# Shaping a nanobody against a DUF6950 protein

Let's begin with the surface our nanobody covered, on a DUF6950 family protein from Pasteurellaceae. Helical segments presented leucines and arginines, while neighbouring loops mixed acidic and hydrophobic side chains.

Target: MRYLDWEKRLVDVIERHQNQPFLLGTLDCCQFARNCLVALSIENIPEIPNYNSLRDALSVLRELGGISGVAQYLTGKQSVSVLKAKRGDLLMIKSDDPVFNYQALAICVGNVALATGKNGPVPVNRDKWLKCWEI

Starting nanobody: EVQLVESGGGTVQPGGSLRLSCEVSGTIINKHLMGWDRQAPGKQRELVATITPSGITDYADSVKGRFAISRDKDKNTVYLEMNNLKPEDTAVYYCDVERGGLGGVYAEISWGQGTQVTVSS

Nothing here was made or tested; structures and binding effects alike were predicted. Numbering runs sequentially along each chain, without an antibody scheme.

Initially, the binder's Asp37, Asp96 and Glu98 formed salt bridges with target Arg55, and Glu98 also reached target Arg62. Each variant altered the best binder so far, our baseline.

## Variant 1

In CDR3, we changed leucine 102 to isoleucine, glycine 103 to asparagine and valine 105 to proline. Leu102 had nestled among target Leu58, Leu61, Arg62, Ile67 and Phe100; the others only grazed the target.

With these substitutions, predicted binding improved greatly, giving a new baseline. Ile102 kept the hydrophobic contacts and added target Gly66, but lost Arg62 and a backbone hydrogen bond to Val99. Asn103 met target Asn101, and binder Gly100 bonded to target Arg62. Pro105 made no lasting contact, but perhaps stiffened the loop.

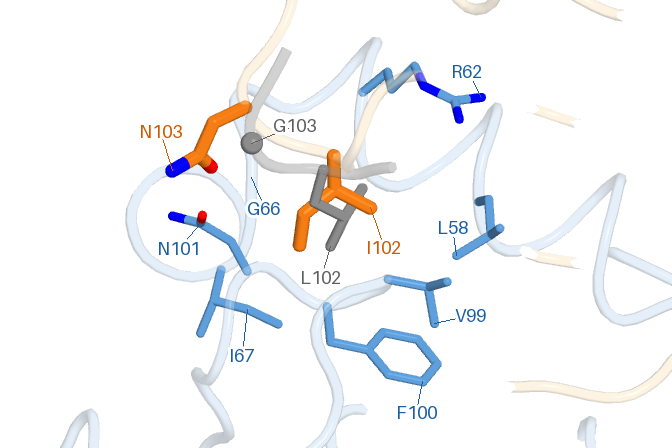
Leucine 102 to isoleucine and glycine 103 to asparagine, old side chains gray and new orange, with target Leu58, Ile67 and Asn101 in blue. Each close-up shows one of several predicted models, with close polar atoms joined by dashes; a bond that most other predictions lack is treated as absent in the text.

## Variant 2

Next came threonine 52 to methionine, serine 54 to phenylalanine and glycine 100 to valine. Both CDR2 hydroxyls had hydrogen-bonded to target Asp97, and Gly100's backbone to target Arg62.

This combination was expected to weaken binding severely. No reliable complex emerged; plausibly, the bulkier hydrophobic groups left Asp97 without polar partners.

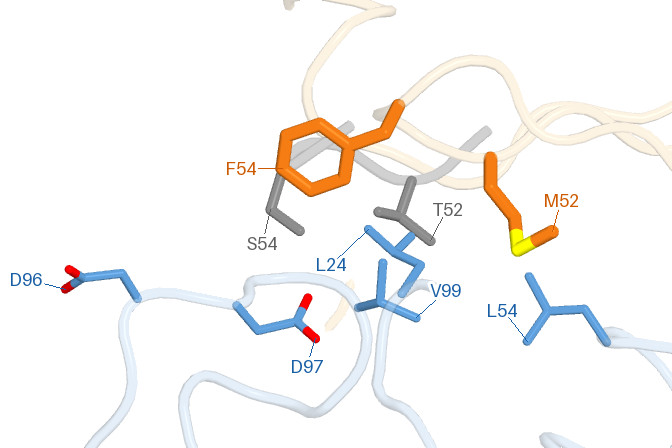
Threonine 52 to methionine and serine 54 to phenylalanine, with target Asp97 and Val99.

## Variant 3

We changed lysine 31 to phenylalanine, proline 53 to tyrosine and glycine 100 to aspartate. Pro53 had rested against target Pro98 and Val99, which Lys31 brushed, while Gly100 held target Arg62.

This variant probably bound far worse, according to the prediction. Its placement was uncertain, but replacing proline and glycine may have distorted two loops.

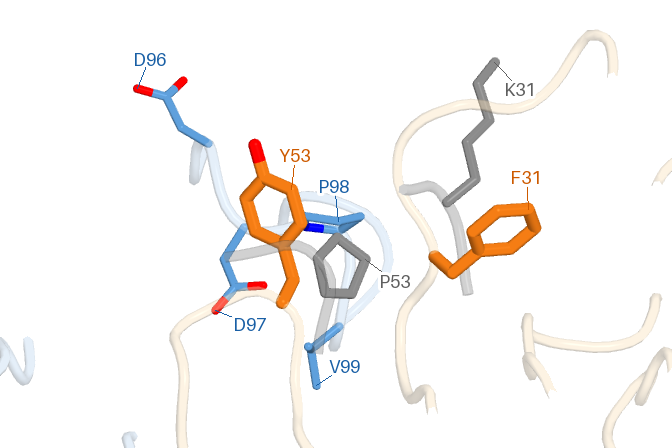
Proline 53 to tyrosine and lysine 31 to phenylalanine, with target Pro98 and Val99.

## Variant 4

Consider leucine 33 to isoleucine and alanine 107 to glycine. In CDR1, Leu33 had lain against target Leu54, Arg55 and Leu58; Ala107 skimmed target Arg62.

Following these substitutions, the target was predicted to be bound much more weakly than by the baseline. Without a dependable structure, we could only suspect that isoleucine's branching fitted poorly or glycine loosened CDR3.

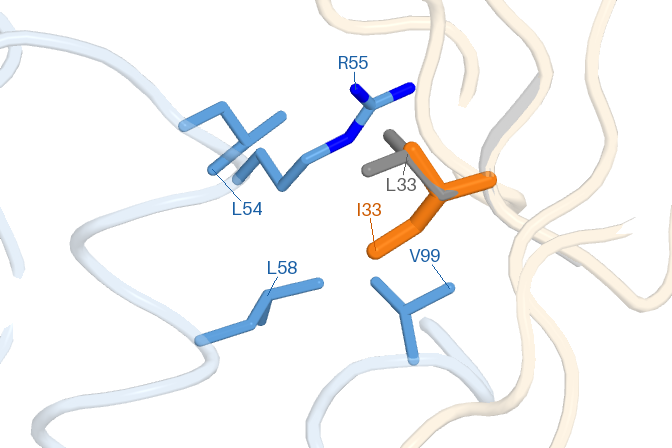
Leucine 33 to isoleucine, overlaid on the earlier pose, with target Leu54, Arg55 and Leu58.

## Variant 5

Then came serine 54 to proline and asparagine 103 to serine. The original residues had contacted target Asp97 and Asn101, respectively.

Were the binder to adopt both, the modelled result would be a large loss of binding. The geometry stayed unresolved, though losing the hydroxyl that bonded to Asp97 may have mattered.

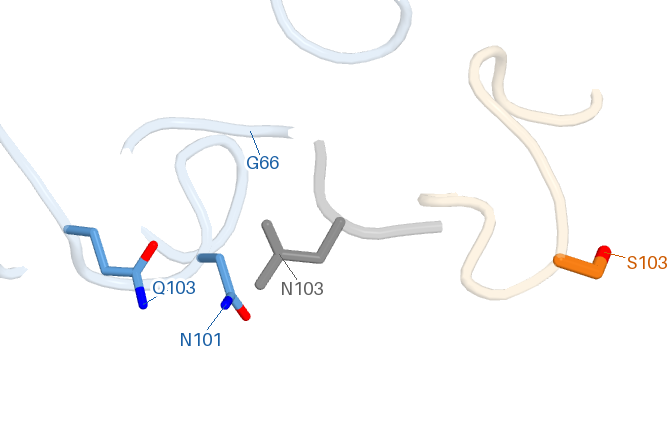
Asparagine 103 to serine, overlaid on the earlier pose, with target Gly66 and Asn101.

## Variant 6

We changed histidine 32 to tryptophan and tyrosine 106 to glutamate. The old side chains had lightly touched target Val99 and Arg62, respectively.

For this variant, we'd expect stronger binding than the baseline's, and both substitutions were carried forward. Trp32 still only brushed Val99, and Glu106 made no persistent contact, so the contacts left the gain unexplained.

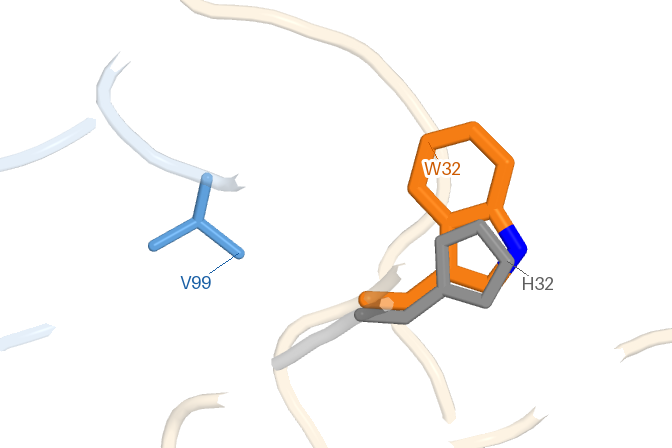
Histidine 32 to tryptophan, with target Val99.

## Variant 7

Next were threonine 52 to aspartate, serine 54 to arginine and isoleucine 102 to leucine. Thr52 and Ser54 had bonded to target Asp97, while Ile102 occupied the target's hydrophobic patch around Ile67.

These substitutions were expected to weaken binding sharply. No trustworthy arrangement emerged, but an aspartate facing Asp97 could have been repelled.

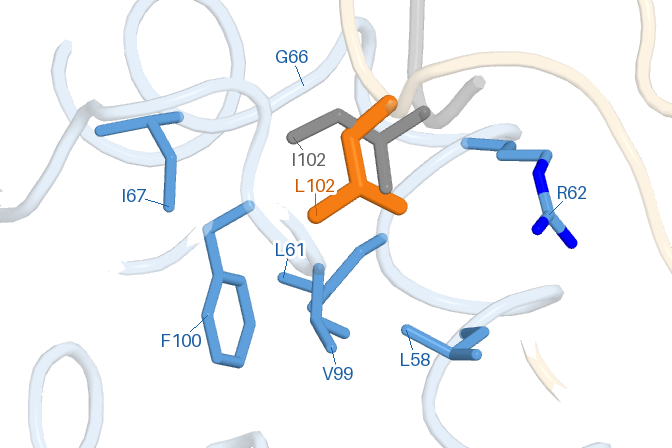
Isoleucine 102 to leucine, with target Leu61, Ile67 and Phe100.

## Variant 8

We changed methionine 34 to valine, glycine 101 to histidine and glycine 104 to aspartate. Met34 had lacked stable target contacts; Gly101's backbone bonded to target Arg62, which Gly104 grazed.

This variant probably bound better, by the prediction, and became the baseline. His101 kept the backbone bond and leaned against target Val99 and Asn101. Ile102 gained a backbone bond with target Val99, and Asn103 bonded to target Gly65 and Asn101. This network may explain the gain, although Val34 and Asp104 could have helped indirectly.

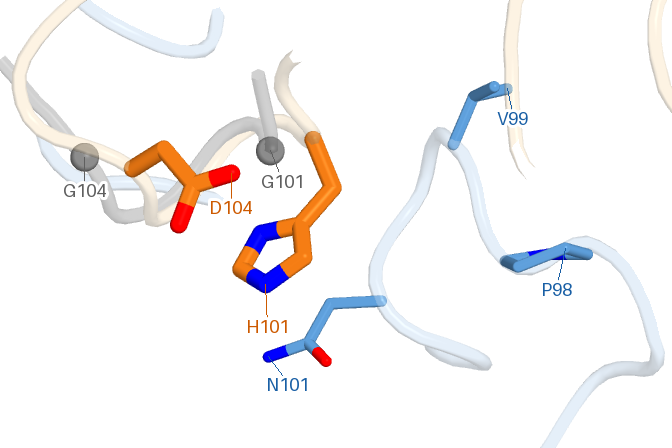
Glycine 101 to histidine and glycine 104 to aspartate, with target Val99 and Asn101.

## Variant 9

Now take lysine 31 to asparagine, serine 54 to threonine and aspartate 58 to isoleucine. Lys31 had skimmed target Pro98 and Val99, and Ser54 engaged target Asp96 and Asp97. Asp58 touched target Leu24 and bonded to target Leu54's backbone.

Following these changes, the target was predicted to be held far less tightly. The binder couldn't be placed reliably; isoleucine's inability to keep that bond, or crowding by threonine, might have contributed.

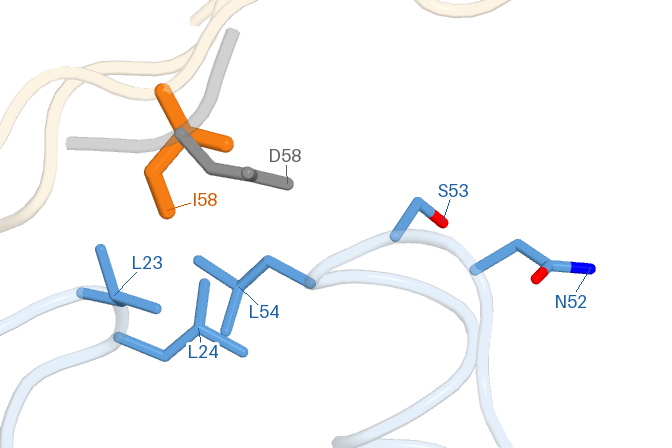
Aspartate 58 to isoleucine, with target Leu24 and Leu54.

## Variant 10

We changed threonine 50 to glutamate and aspartate 58 to asparagine. Thr50 had just reached target Leu54, whose backbone bonded to Asp58.

Were the binder to take these on, computed binding would stay about the same, so the baseline stood. Glu50 bonded to the backbones of target Leu54 and Arg55. Asn58 kept its packing without the hydrogen bond, and binder Glu98 lost its bridge to target Arg55. Gains and losses apparently cancelled.

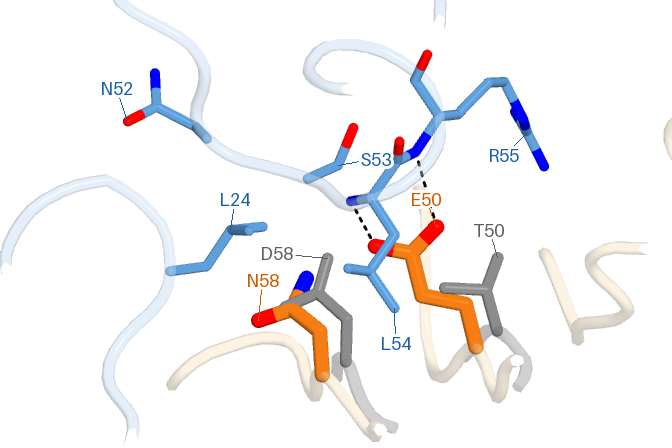
Aspartate 58 to asparagine and threonine 50 to glutamate, with target Leu54 and Arg55.

## Variant 11

Next came isoleucine 102 to leucine, proline 105 to glutamate and glutamate 106 to aspartate. Ile102 had sat in the hydrophobic patch; the other two now brushed target Arg62.

Here we'd expect weaker binding than the baseline's. Leu102 lacked the contact with target Leu58 and the bond to Val99, and His101 lost its bond to target Arg62, suggesting a shifted loop.

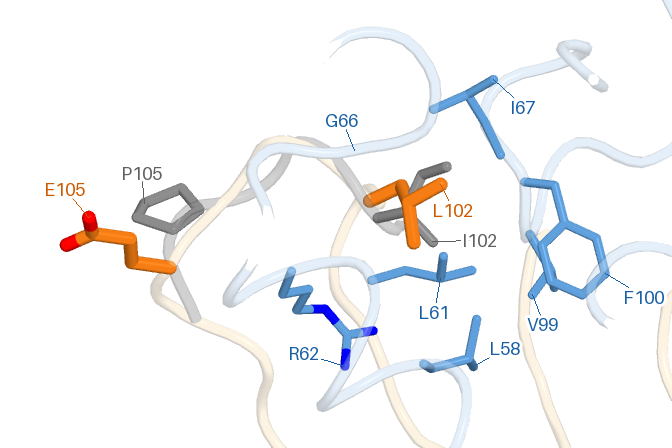
Isoleucine 102 to leucine and proline 105 to glutamate, with target Leu58, Arg62 and Val99.

## Variant 12

We changed proline 53 to asparagine, isoleucine 102 to leucine and glutamate 106 to threonine. Pro53 had covered target Pro98 and Val99, Ile102 filled the patch, and Glu106 grazed target Arg62.

With this trio, predicted binding fell steeply. Asn53 retained only Pro98, while Leu102 reached target Asn101 but lost Leu58, Ile67 and the Val99 bond. Poorer packing in two loops was a likely cause.

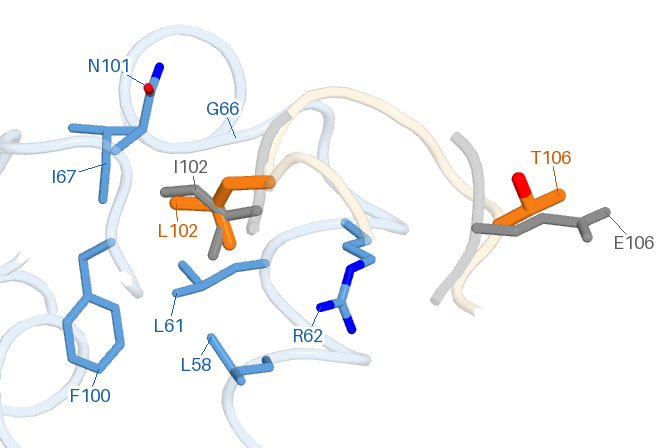
Isoleucine 102 to leucine and glutamate 106 to threonine, with target Leu58, Arg62 and Ile67.

## Variant 13

Consider histidine 101 to glycine, isoleucine 102 to leucine and asparagine 103 to glycine. This stretch had spanned the patch and bonded to target Arg62, Gly65, Val99 and Asn101.

These substitutions were expected to weaken binding. Leu102 retained most hydrophobic contacts, but of those bonds only the one to Arg62 survived, suggesting that the polar network mattered.

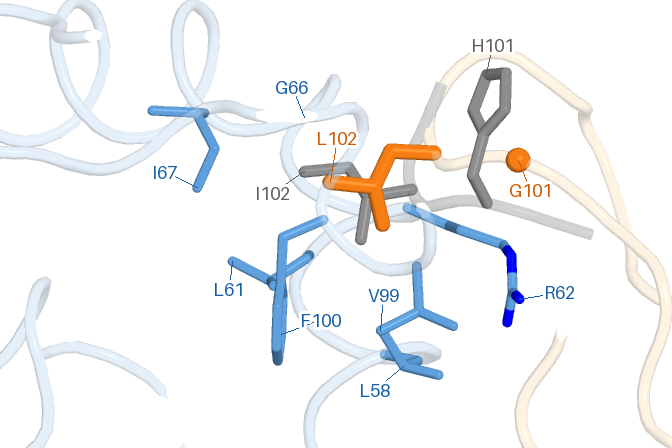
Isoleucine 102 to leucine and histidine 101 to glycine, with target Arg62, Val99 and Phe100.

## Variant 14

We changed leucine 33 to glycine and glycine 100 to serine. Leu33 had contacted target Leu54, Arg55 and Leu58, and Gly100 bonded to target Arg62.

This variant probably bound much worse, as modelled. No convincing complex formed, but removing leucine's side chain would plausibly leave a gap against the helix.

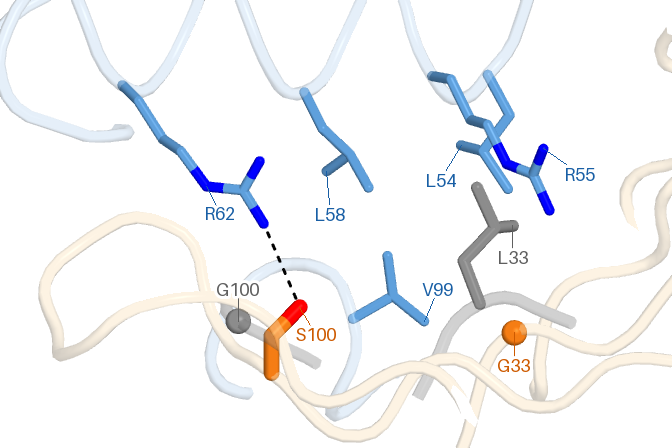
Leucine 33 to glycine and glycine 100 to serine, with target Leu54, Leu58 and Arg62.

## Variant 15

Then came proline 53 to aspartate, aspartate 58 to lysine and aspartate 104 to tryptophan. Pro53 had met target Pro98 and Val99, Asp58 held target Leu54's backbone, and Asp104 skimmed target Arg62.

Following these substitutions, the target was predicted to be bound far more weakly. The placement was doubtful, though a new acid near target Asp97, or reversed charge at binder position 58, could have hurt.

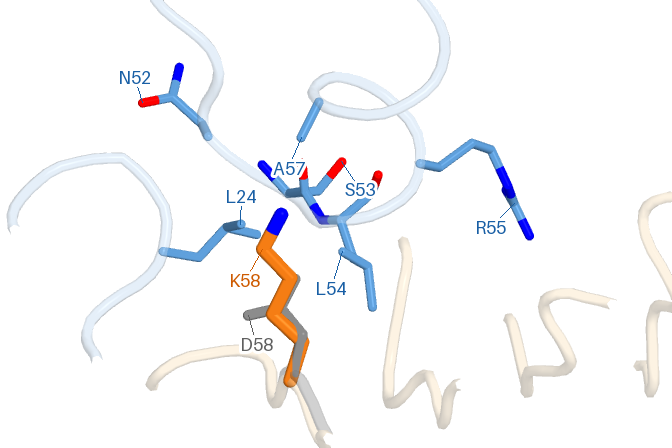
Aspartate 58 to lysine, overlaid on the earlier pose, with target Leu24, Leu54 and Arg55.

## What this target wants

The best design was variant 8, which inherited the substitutions of variants 1 and 6 and was predicted to bind far better than the start.

Final nanobody: EVQLVESGGGTVQPGGSLRLSCEVSGTIINKWLVGWDRQAPGKQRELVATITPSGITDYADSVKGRFAISRDKDKNTVYLEMNNLKPEDTAVYYCDVERGHINDPEAEISWGQGTQVTVSS

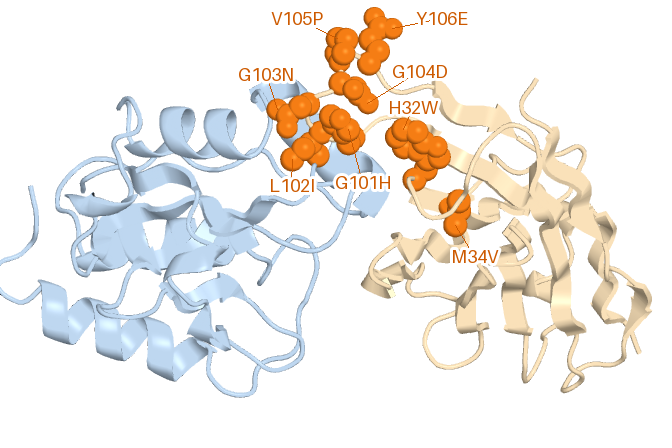
The final complex, target pale blue and binder pale orange, with side chains differing from the start as orange spheres.

So what did the predictions favor? In CDR3, they favored hydrophobic Ile102 against target Leu58, Leu61, Ile67 and Phe100, flanked by hydrogen-bonding His101 and Asn103. Elsewhere, they favored Leu33 against the helix, Pro53 against target Pro98 and Val99, small hydroxyl residues at 52 and 54 facing target Asp97, and an acceptor for target Leu54's backbone. The binder's Asp37, Asp96 and Glu98 complemented the target's arginines, though they were never varied.

The predictions disfavored variants that replaced binder Leu33, Pro53, Ser54 or Gly100, put isoleucine or lysine at 58, or restored leucine at 102. Because substitutions always came in groups, each preference remains an inference.